# Editing a nanobody against a Marinoscillum STAS/SEC14 domain-containing protein

The starting design is a 119-residue nanobody that sits against a STAS/SEC14 domain-containing protein from Marinoscillum, mainly through its CDR3 loop.

Target: MSSSITLKDTSGQTFFFCIPIYERGIIKCTWTGNLMEISPAKEAALSIVQQLKETGYTKVIDDNRLGSGPWPDFMDWLRTDWINALLKTNLKSYAHVVSPDTNAKQPAYEIFNQTIKNVDFVTFGSYDMALNWLEEN

Starting nanobody: QVQLVESGGGLVQPGGSLRLSCAASGSISSFDLVGWYRQAPGEQRESVASMIGDDETNYADSVKGRFTISRDNAKNTVALQMNSLKPEDTAVYYCHAATFLTADSYDYWGQGTQVTVSS

Predicted structure:
């Protein structure tokens, strides 16, 4: 059955949680802000794809309120490889809760305010608004 | 609703020590992540120390070996022991607590307490 994912960087610091919320049918991801390395960040982003495939869920809430940037090479990869991987899942609605960090916020708007192949990517300044949006049919 | 209230800030000479304390009000007795952030004038807020669960601590490089975070789950308190203080540690320090493991994500911040290290 689906299980939570907890990822640690090379220093052993937890930087990412990804859990299926069974009662809501939502994949919830949280970035703790501890990560400074691209390779673990890619692993975390791919774990979202893995959780979507394993659960069949159609909704993600991606909480970046503690996150930081900028990570230009990571953003380029997100726009290409990662988005393509997401489109091979059952994903329909991706809610990105933005970081208040200006360097992280601007790239997020570029990636997470679009519709691609009937998948809606939307940014929110509020976790509660993001969750409400996902729970609307 | 949980409120976080910081105490223990103040003026201290370089090389001195302070202990910050953060009390959570209300009925919540545990958080998945607790921590301390700081913000100096003109700077973005930065993580100083955090604790995930009961035993995983993380520290900014600039404070490692000098600062120690701890929590007391029975009292719903978080502390930051700050030793060997430097003028560069001058900032408003904020207590932070968050839950991640349910659909409801609570992310609470205190009002901040000023720490000033005089040169």
């Amino acid at each position: 059955m689906s299980s939570s994912i907890t990822l640690k960087d090379t220093s052993g610091q937890t930087f990412f949680f990804c859990i299926p919320i069974y009662e809501r049918g939502i994949i919830k991801c949280t970035w703790t802000g501890n990560l400074m390395e691209i390779s673990p960040a890619k692993e975390a982003a791919l774990s979202i794809v893995q959780q979507l495939k394993e659960t069949g869920y159609t909704k993600v809430i991606d909480d970046n309120r503690l996150g930081s940037g900028p990570w230009p090479d990571f953003m380029d990869w997100l726009r290409t490889d990662w988005i393509n991987a997401l489109l091979k899942t059952n994903l329909k609605s991706y809610a990105h809760v933005v970081s208040p960090d200006t360097n992280a916020k601007q790239p997020a708007y570029e990636i997470f305010n679009q519709t691609i192949k009937n998948v809606d990517f939307v940014t929110f300044g509020s976790y509660d608004m993001a969750l409400n949006w996902l729970e609307e049919n | 609703q949980v409120q976080l209230v910081e105490s223990g800030g103040g003026l201290v000479q370089p090389g001195g020590s302070l202990r910050l304390s953060c009390a959570a009000s209300g009925s919540i007795s545990s958080f998945d992540l607790v921590g301390w952030y700081r913000q100096a004038p003109g700077e973005q807020r930065e993580s100083v120390a955090s604790m995930i669960g009961d035993d995983e601590t993380n520290y900014a490089d600039s404070v490692k070996g000098r600062f120690t975070i701890s929590r007391d789950n029975a009292k719903n308190t978080v502390a930051l022991q700050m030793n060997s203080l430097k003028p560069e540690d001058t900032a408003v320090y904020y207590c932070h607590a968050a839950t991640f493991l349910t659909a409801d994500s609570y992310d609470y911040w205190g009002q901040g307490t000023q720490v000033t290290v005089s040169s």

Numbering is sequential along each chain and follows no antibody scheme. Every structure and effect on binding here comes from computation, not experiment.

In CDR3, binder F100 and L101 cover a largely nonpolar patch around target F17, while binder D104 and D107 form salt bridges with target R24 and R65, respectively. Binder S105 hydrogen-bonds to target D63 and R65. CDR2 meets the target loop containing Q13 and T14.

Each mutant is made from, and compared with, the working design, meaning the best one so far.

## H96->M

Does H96->M deserve priority when choosing binders to make? Yes, predicted binding rises, and the edit is kept.

Both side chains at this CDR3 position rest against target L66, but flexible, nonpolar methionine may suit a leucine better than histidine does. Elsewhere, the backbone of binder Y59 gains a hydrogen bond to target Q13, and binder A103 loses contact with target I21.

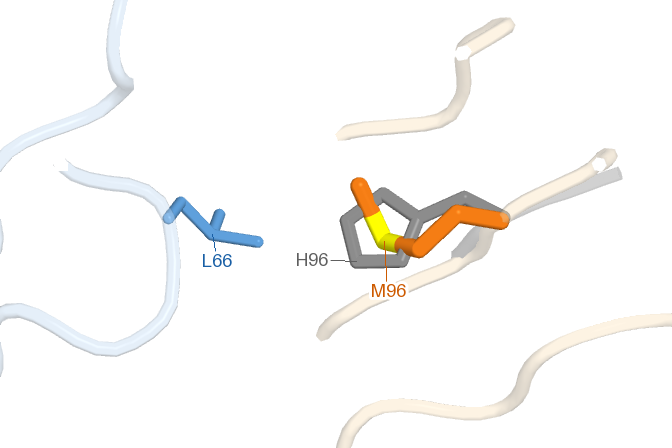
Binder H96->M beside target L66, with the old side chain gray, the new one orange and the target blue. Each close-up shows one of several predicted models, with close polar atoms joined by dashes; the description keeps to bonds found in a majority of the models.

## L101->M

Could L101->M give the binder a tighter hold? No, the modelled hold stays similar, so leucine remains.

Either CDR3 side chain touches target F17. Their similar size and nonpolar character probably let them do the same job.

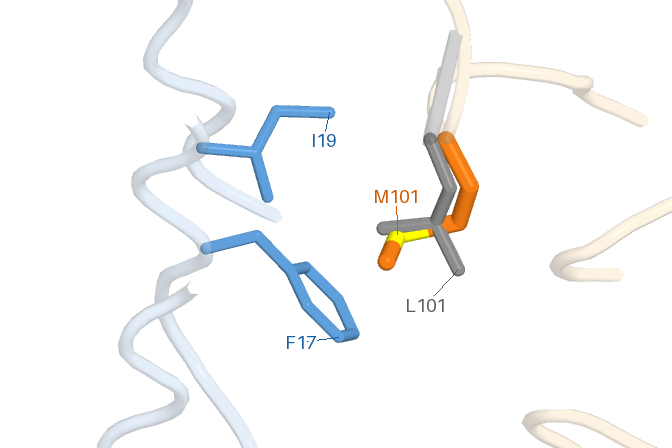
Binder L101->M with target F17 and I19.

## S105->Y

Does the S105->Y mutant improve on the working design? No, computed binding declines sharply, and serine stays.

This CDR3 serine hydrogen-bonds to target D63 and R65 and lies against target Y127. The mutant cannot be placed reliably, so its contacts are unknown, but a bulky ring may not fit here.

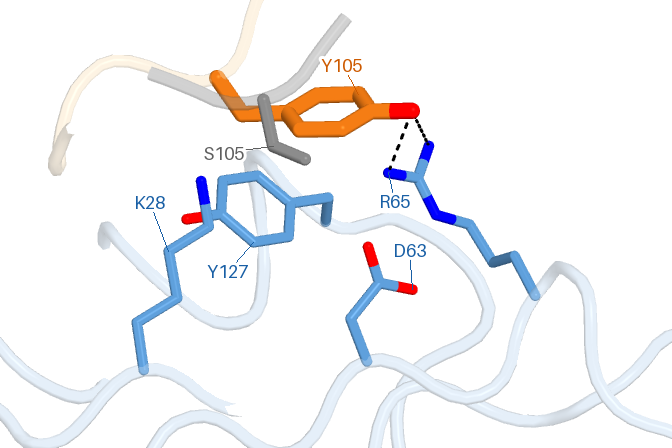
Binder S105->Y with target K28, D63, R65 and Y127.

## L101->F

Following L101->F, how does the binder compare with the working design? It is predicted to bind far worse, and the edit is dropped.

Leucine contacts target F17, whereas the mutant has no dependable bound arrangement. Since methionine is tolerated, the trouble may be the rigid, broad shape of the ring.

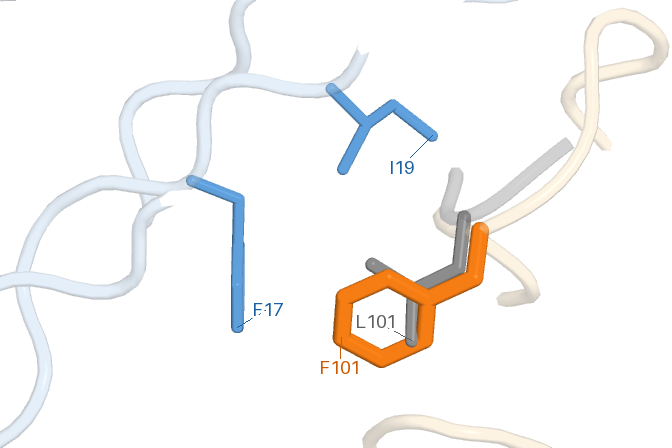
Binder L101->F with target F17 and I19.

## A103->E

Could A103->E weaken the interaction? That is unlikely: it is expected to strengthen it, and the edit joins the working design.

In CDR3, alanine touches target R24 and makes a backbone hydrogen bond to target Y127. Glutamate keeps that bond, forms a salt bridge with R24 and reaches target I21. These gains apparently outweigh the nearby negative charge of target E23 and a lost hydrogen bond between binder S105 and target R65.

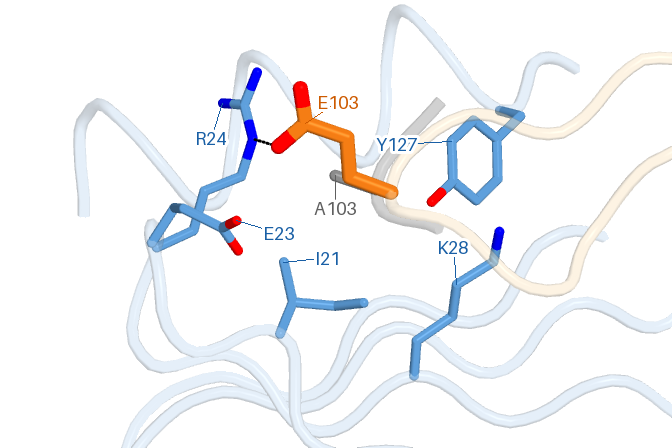
Binder A103->E with target I21, E23, R24, K28 and Y127.

## S105->G

Is S105->G an edit to prioritize? No, predicted binding falls steeply, so it is set aside.

Serine now hydrogen-bonds to target K28 and D63 and still touches target Y127. No trustworthy placement emerges for the mutant. Glycine cannot crowd the site, so the likelier cost is the missing hydroxyl or a floppier loop.

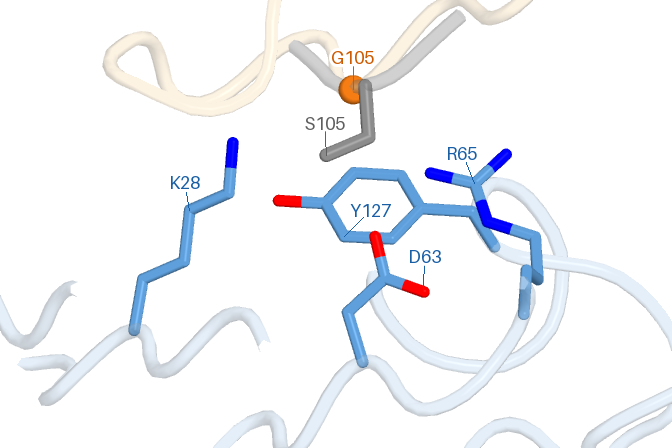
Binder S105->G with target K28, D63, R65 and Y127.

## D104->Y

Might D104->Y tighten the binder's hold on the target? Yes, the modelled hold is tighter, and the edit is carried forward.

By now this CDR3 aspartate has lost its initial salt bridge and offers only a backbone hydrogen bond to target K28. Tyrosine retains that bond, hydrogen-bonds to target R24 and leans on the helix residue L131 of the target. A ring with a polar tip plausibly suits this mixed surface.

Elsewhere, binder S47 gains a backbone hydrogen bond to target N34, while binder I52 and F100 reach target F17 and T32, respectively.

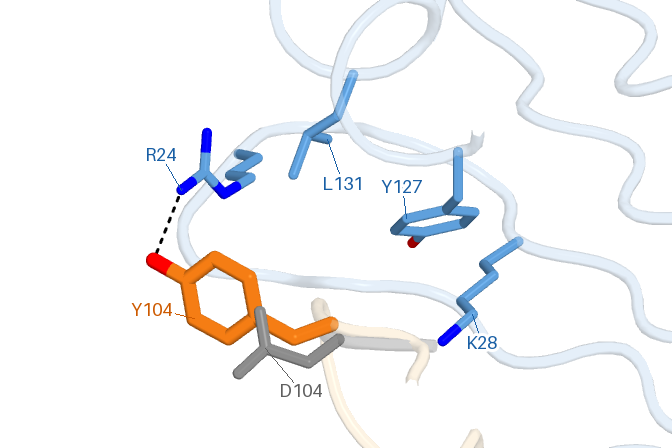
Binder D104->Y with target R24, K28, Y127 and L131.

## E103->A

Compared with the working design, does E103->A improve binding? No, computed binding drops a long way, and glutamate is retained.

Alanine preserves the backbone bond to target Y127 and still touches target R24, but gives up the salt bridge and the contact with target I21. Binder F100 also loses target T32 and L66, among other shifts. The reversal suggests that glutamate's charge and reach still matter alongside binder Y104.

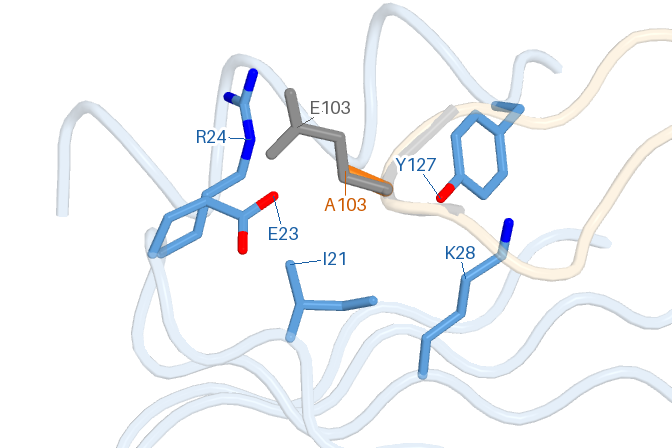
Binder E103->A with target I21, E23, R24, K28 and Y127.

## F100->I

How does the binder fare after F100->I? It is expected to bind much worse than the working design, which keeps phenylalanine.

The CDR3 ring spans target F17, T30, T32 and L66. Isoleucine retains F17, T30 and the backbone bond to target K28, but misses T32 and L66. Binder L33 also loses target T32. The smaller, branched side chain seems unable to cover the whole patch.

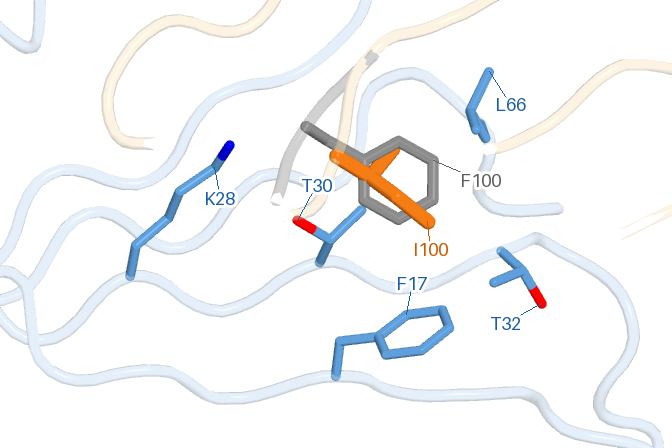
Binder F100->I with target F17, K28, T30, T32 and L66.

## N58->K

Could N58->K weaken the interaction with the target? Yes, it is predicted to, so asparagine stays.

In CDR2, lysine keeps the contact with target Q13 and adds a hydrogen bond to the backbone of target N34. However, binder S47 and Y59 lose their backbone bonds to target N34 and Q13. The gains, which include a backbone bond from binder T57 to target Q13, apparently fail to compensate.

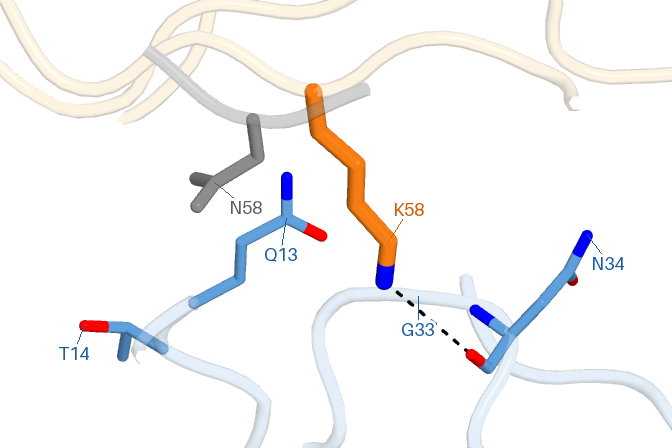
Binder N58->K with target Q13, T14, G33 and N34.

## T102->R

Should the binder's T102->R mutant be high on the list to make? No, modelled binding falls markedly, and it is passed over.

Both CDR3 residues hydrogen-bond to target K28 through the backbone. Binder S105 gains a backbone bond to target R65, but binder S47, I52 and Y59 lose their links to target N34, F17 and Q13, respectively. The long, charged arginine may shift how the nanobody sits.

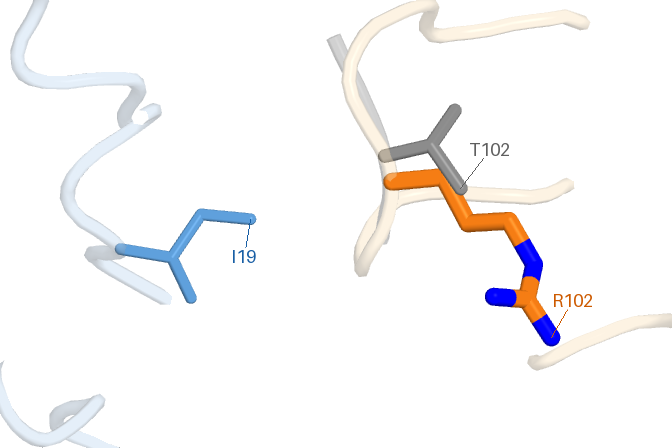
Binder T102->R with target I19.

## S105->K

Could S105->K give a firmer grip on the target? No, the predicted grip is far looser, and the edit is discarded.

The mutant's position on the target is uncertain. Lysine might in principle pair with target D63, but it is much longer than serine and would bring positive charge near target K28 and R65, either of which could hurt.

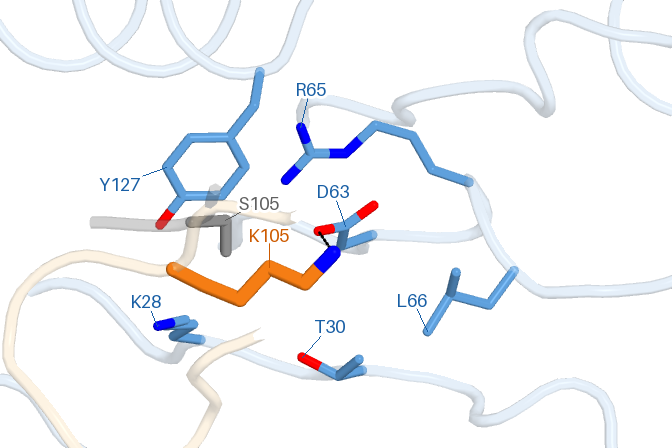
Binder S105->K with target K28, T30, D63, R65, L66 and Y127.

## Y104->F

Is binding improved in the Y104->F mutant? No, computed binding is on a par with the working design, so tyrosine remains.

Phenylalanine loses the hydrogen bond to target R24 but keeps the contact with target L131 and the backbone bond to target K28. This suggests that the ring matters more than the hydroxyl, although a new bond from binder Q44 to the backbone of target G69 could offset a loss.

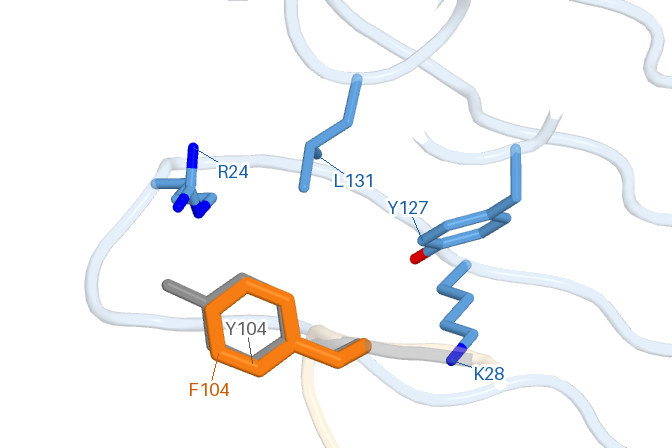
Binder Y104->F with target R24, K28, Y127 and L131.

## T102->L

Following T102->L, how does the binder measure up? It is predicted to bind worse than the working design, and threonine is kept.

The backbone bond to target K28 survives, so local contacts do not explain the decline. As with arginine, binder S47, I52 and Y59 lose contacts, though here binder E56 and N58 gain some. Compact threonine may help set the loop's shape.

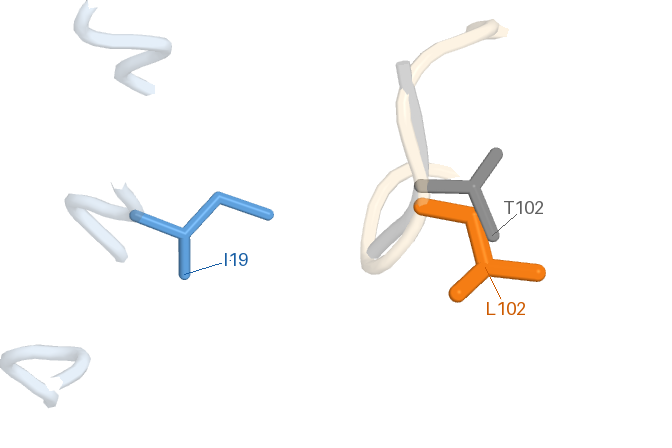
Binder T102->L with target I19.

## S105->I

Might S105->I weaken the interaction? Yes, it is expected to weaken it greatly, and the working design is unchanged.

No bound arrangement can be assigned with confidence. Isoleucine adds branched bulk and cannot supply serine's side-chain hydrogen bonds, which probably makes it a poor partner for target K28 and D63.

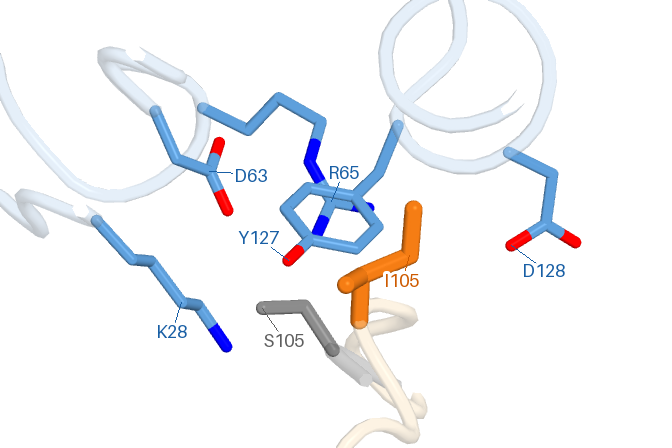
Binder S105->I, laid onto the earlier design's pose, with target K28, D63, R65, Y127 and D128.

## F100->Y

Is F100->Y worth prioritizing? No, predicted binding falls heavily, and phenylalanine stays.

The mutant lacks a reliable placement, so the cause is uncertain. Phenylalanine already fits among target F17, T30, T32 and L66, where an added hydroxyl may clash or be buried without a suitable partner.

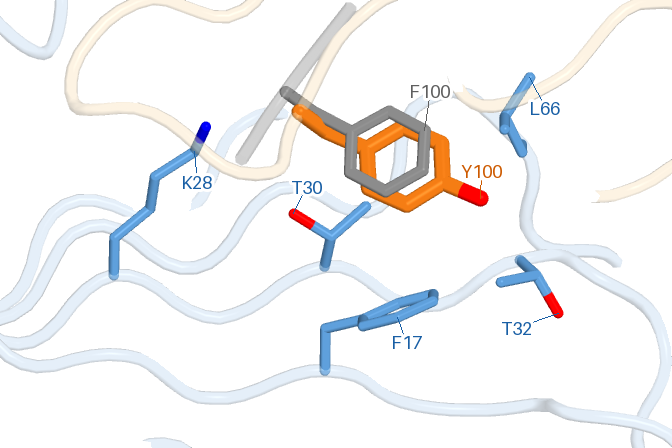
Binder F100->Y with target F17, K28, T30, T32 and L66.

## H96->M, A103->E and D104->Y together

The best design overall carries these three CDR3 edits. It is predicted to bind far better than the start, with a confidently modelled interface.

Final nanobody: QVQLVESGGGLVQPGGSLRLSCAASGSISSFDLVGWYRQAPGEQRESVASMIGDDETNYADSVKGRFTISRDNAKNTVALQMNSLKPEDTAVYYCMAATFLTEYSYDYWGQGTQVTVSS

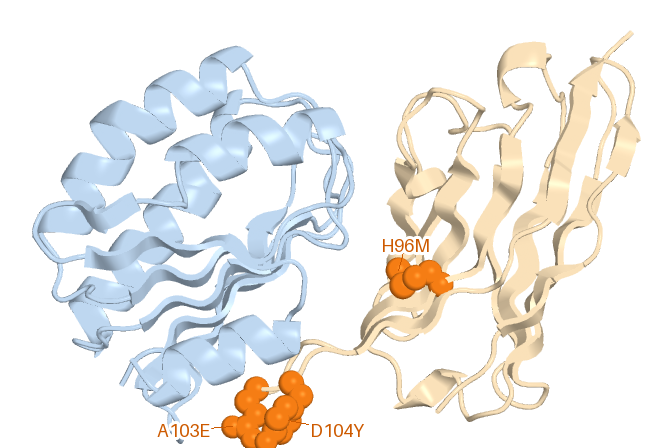
The whole final complex, with the target pale blue, the binder pale orange and the side chains from H96->M, A103->E and D104->Y as orange spheres.

## What this target wants from a binder

The predictions favor a CDR3 that covers the target's nonpolar patch: methionine at binder position 96 against target L66, phenylalanine at 100, and leucine or methionine at 101 against target F17. Further along the binder, they favor glutamate at 103 to pair with target R24, an aromatic ring at 104 against target L131, and small, polar serine at 105 beside target K28 and D63. Binder E56 and D107 add salt bridges to target K8 and R65, though no mutant tests them.

In the binder, the predictions argue against isoleucine or tyrosine at 100, phenylalanine at 101, arginine or leucine in place of T102, and lysine in place of N58. Binder S105 is best left alone, since tyrosine, glycine, lysine and isoleucine all sharply reduce predicted binding.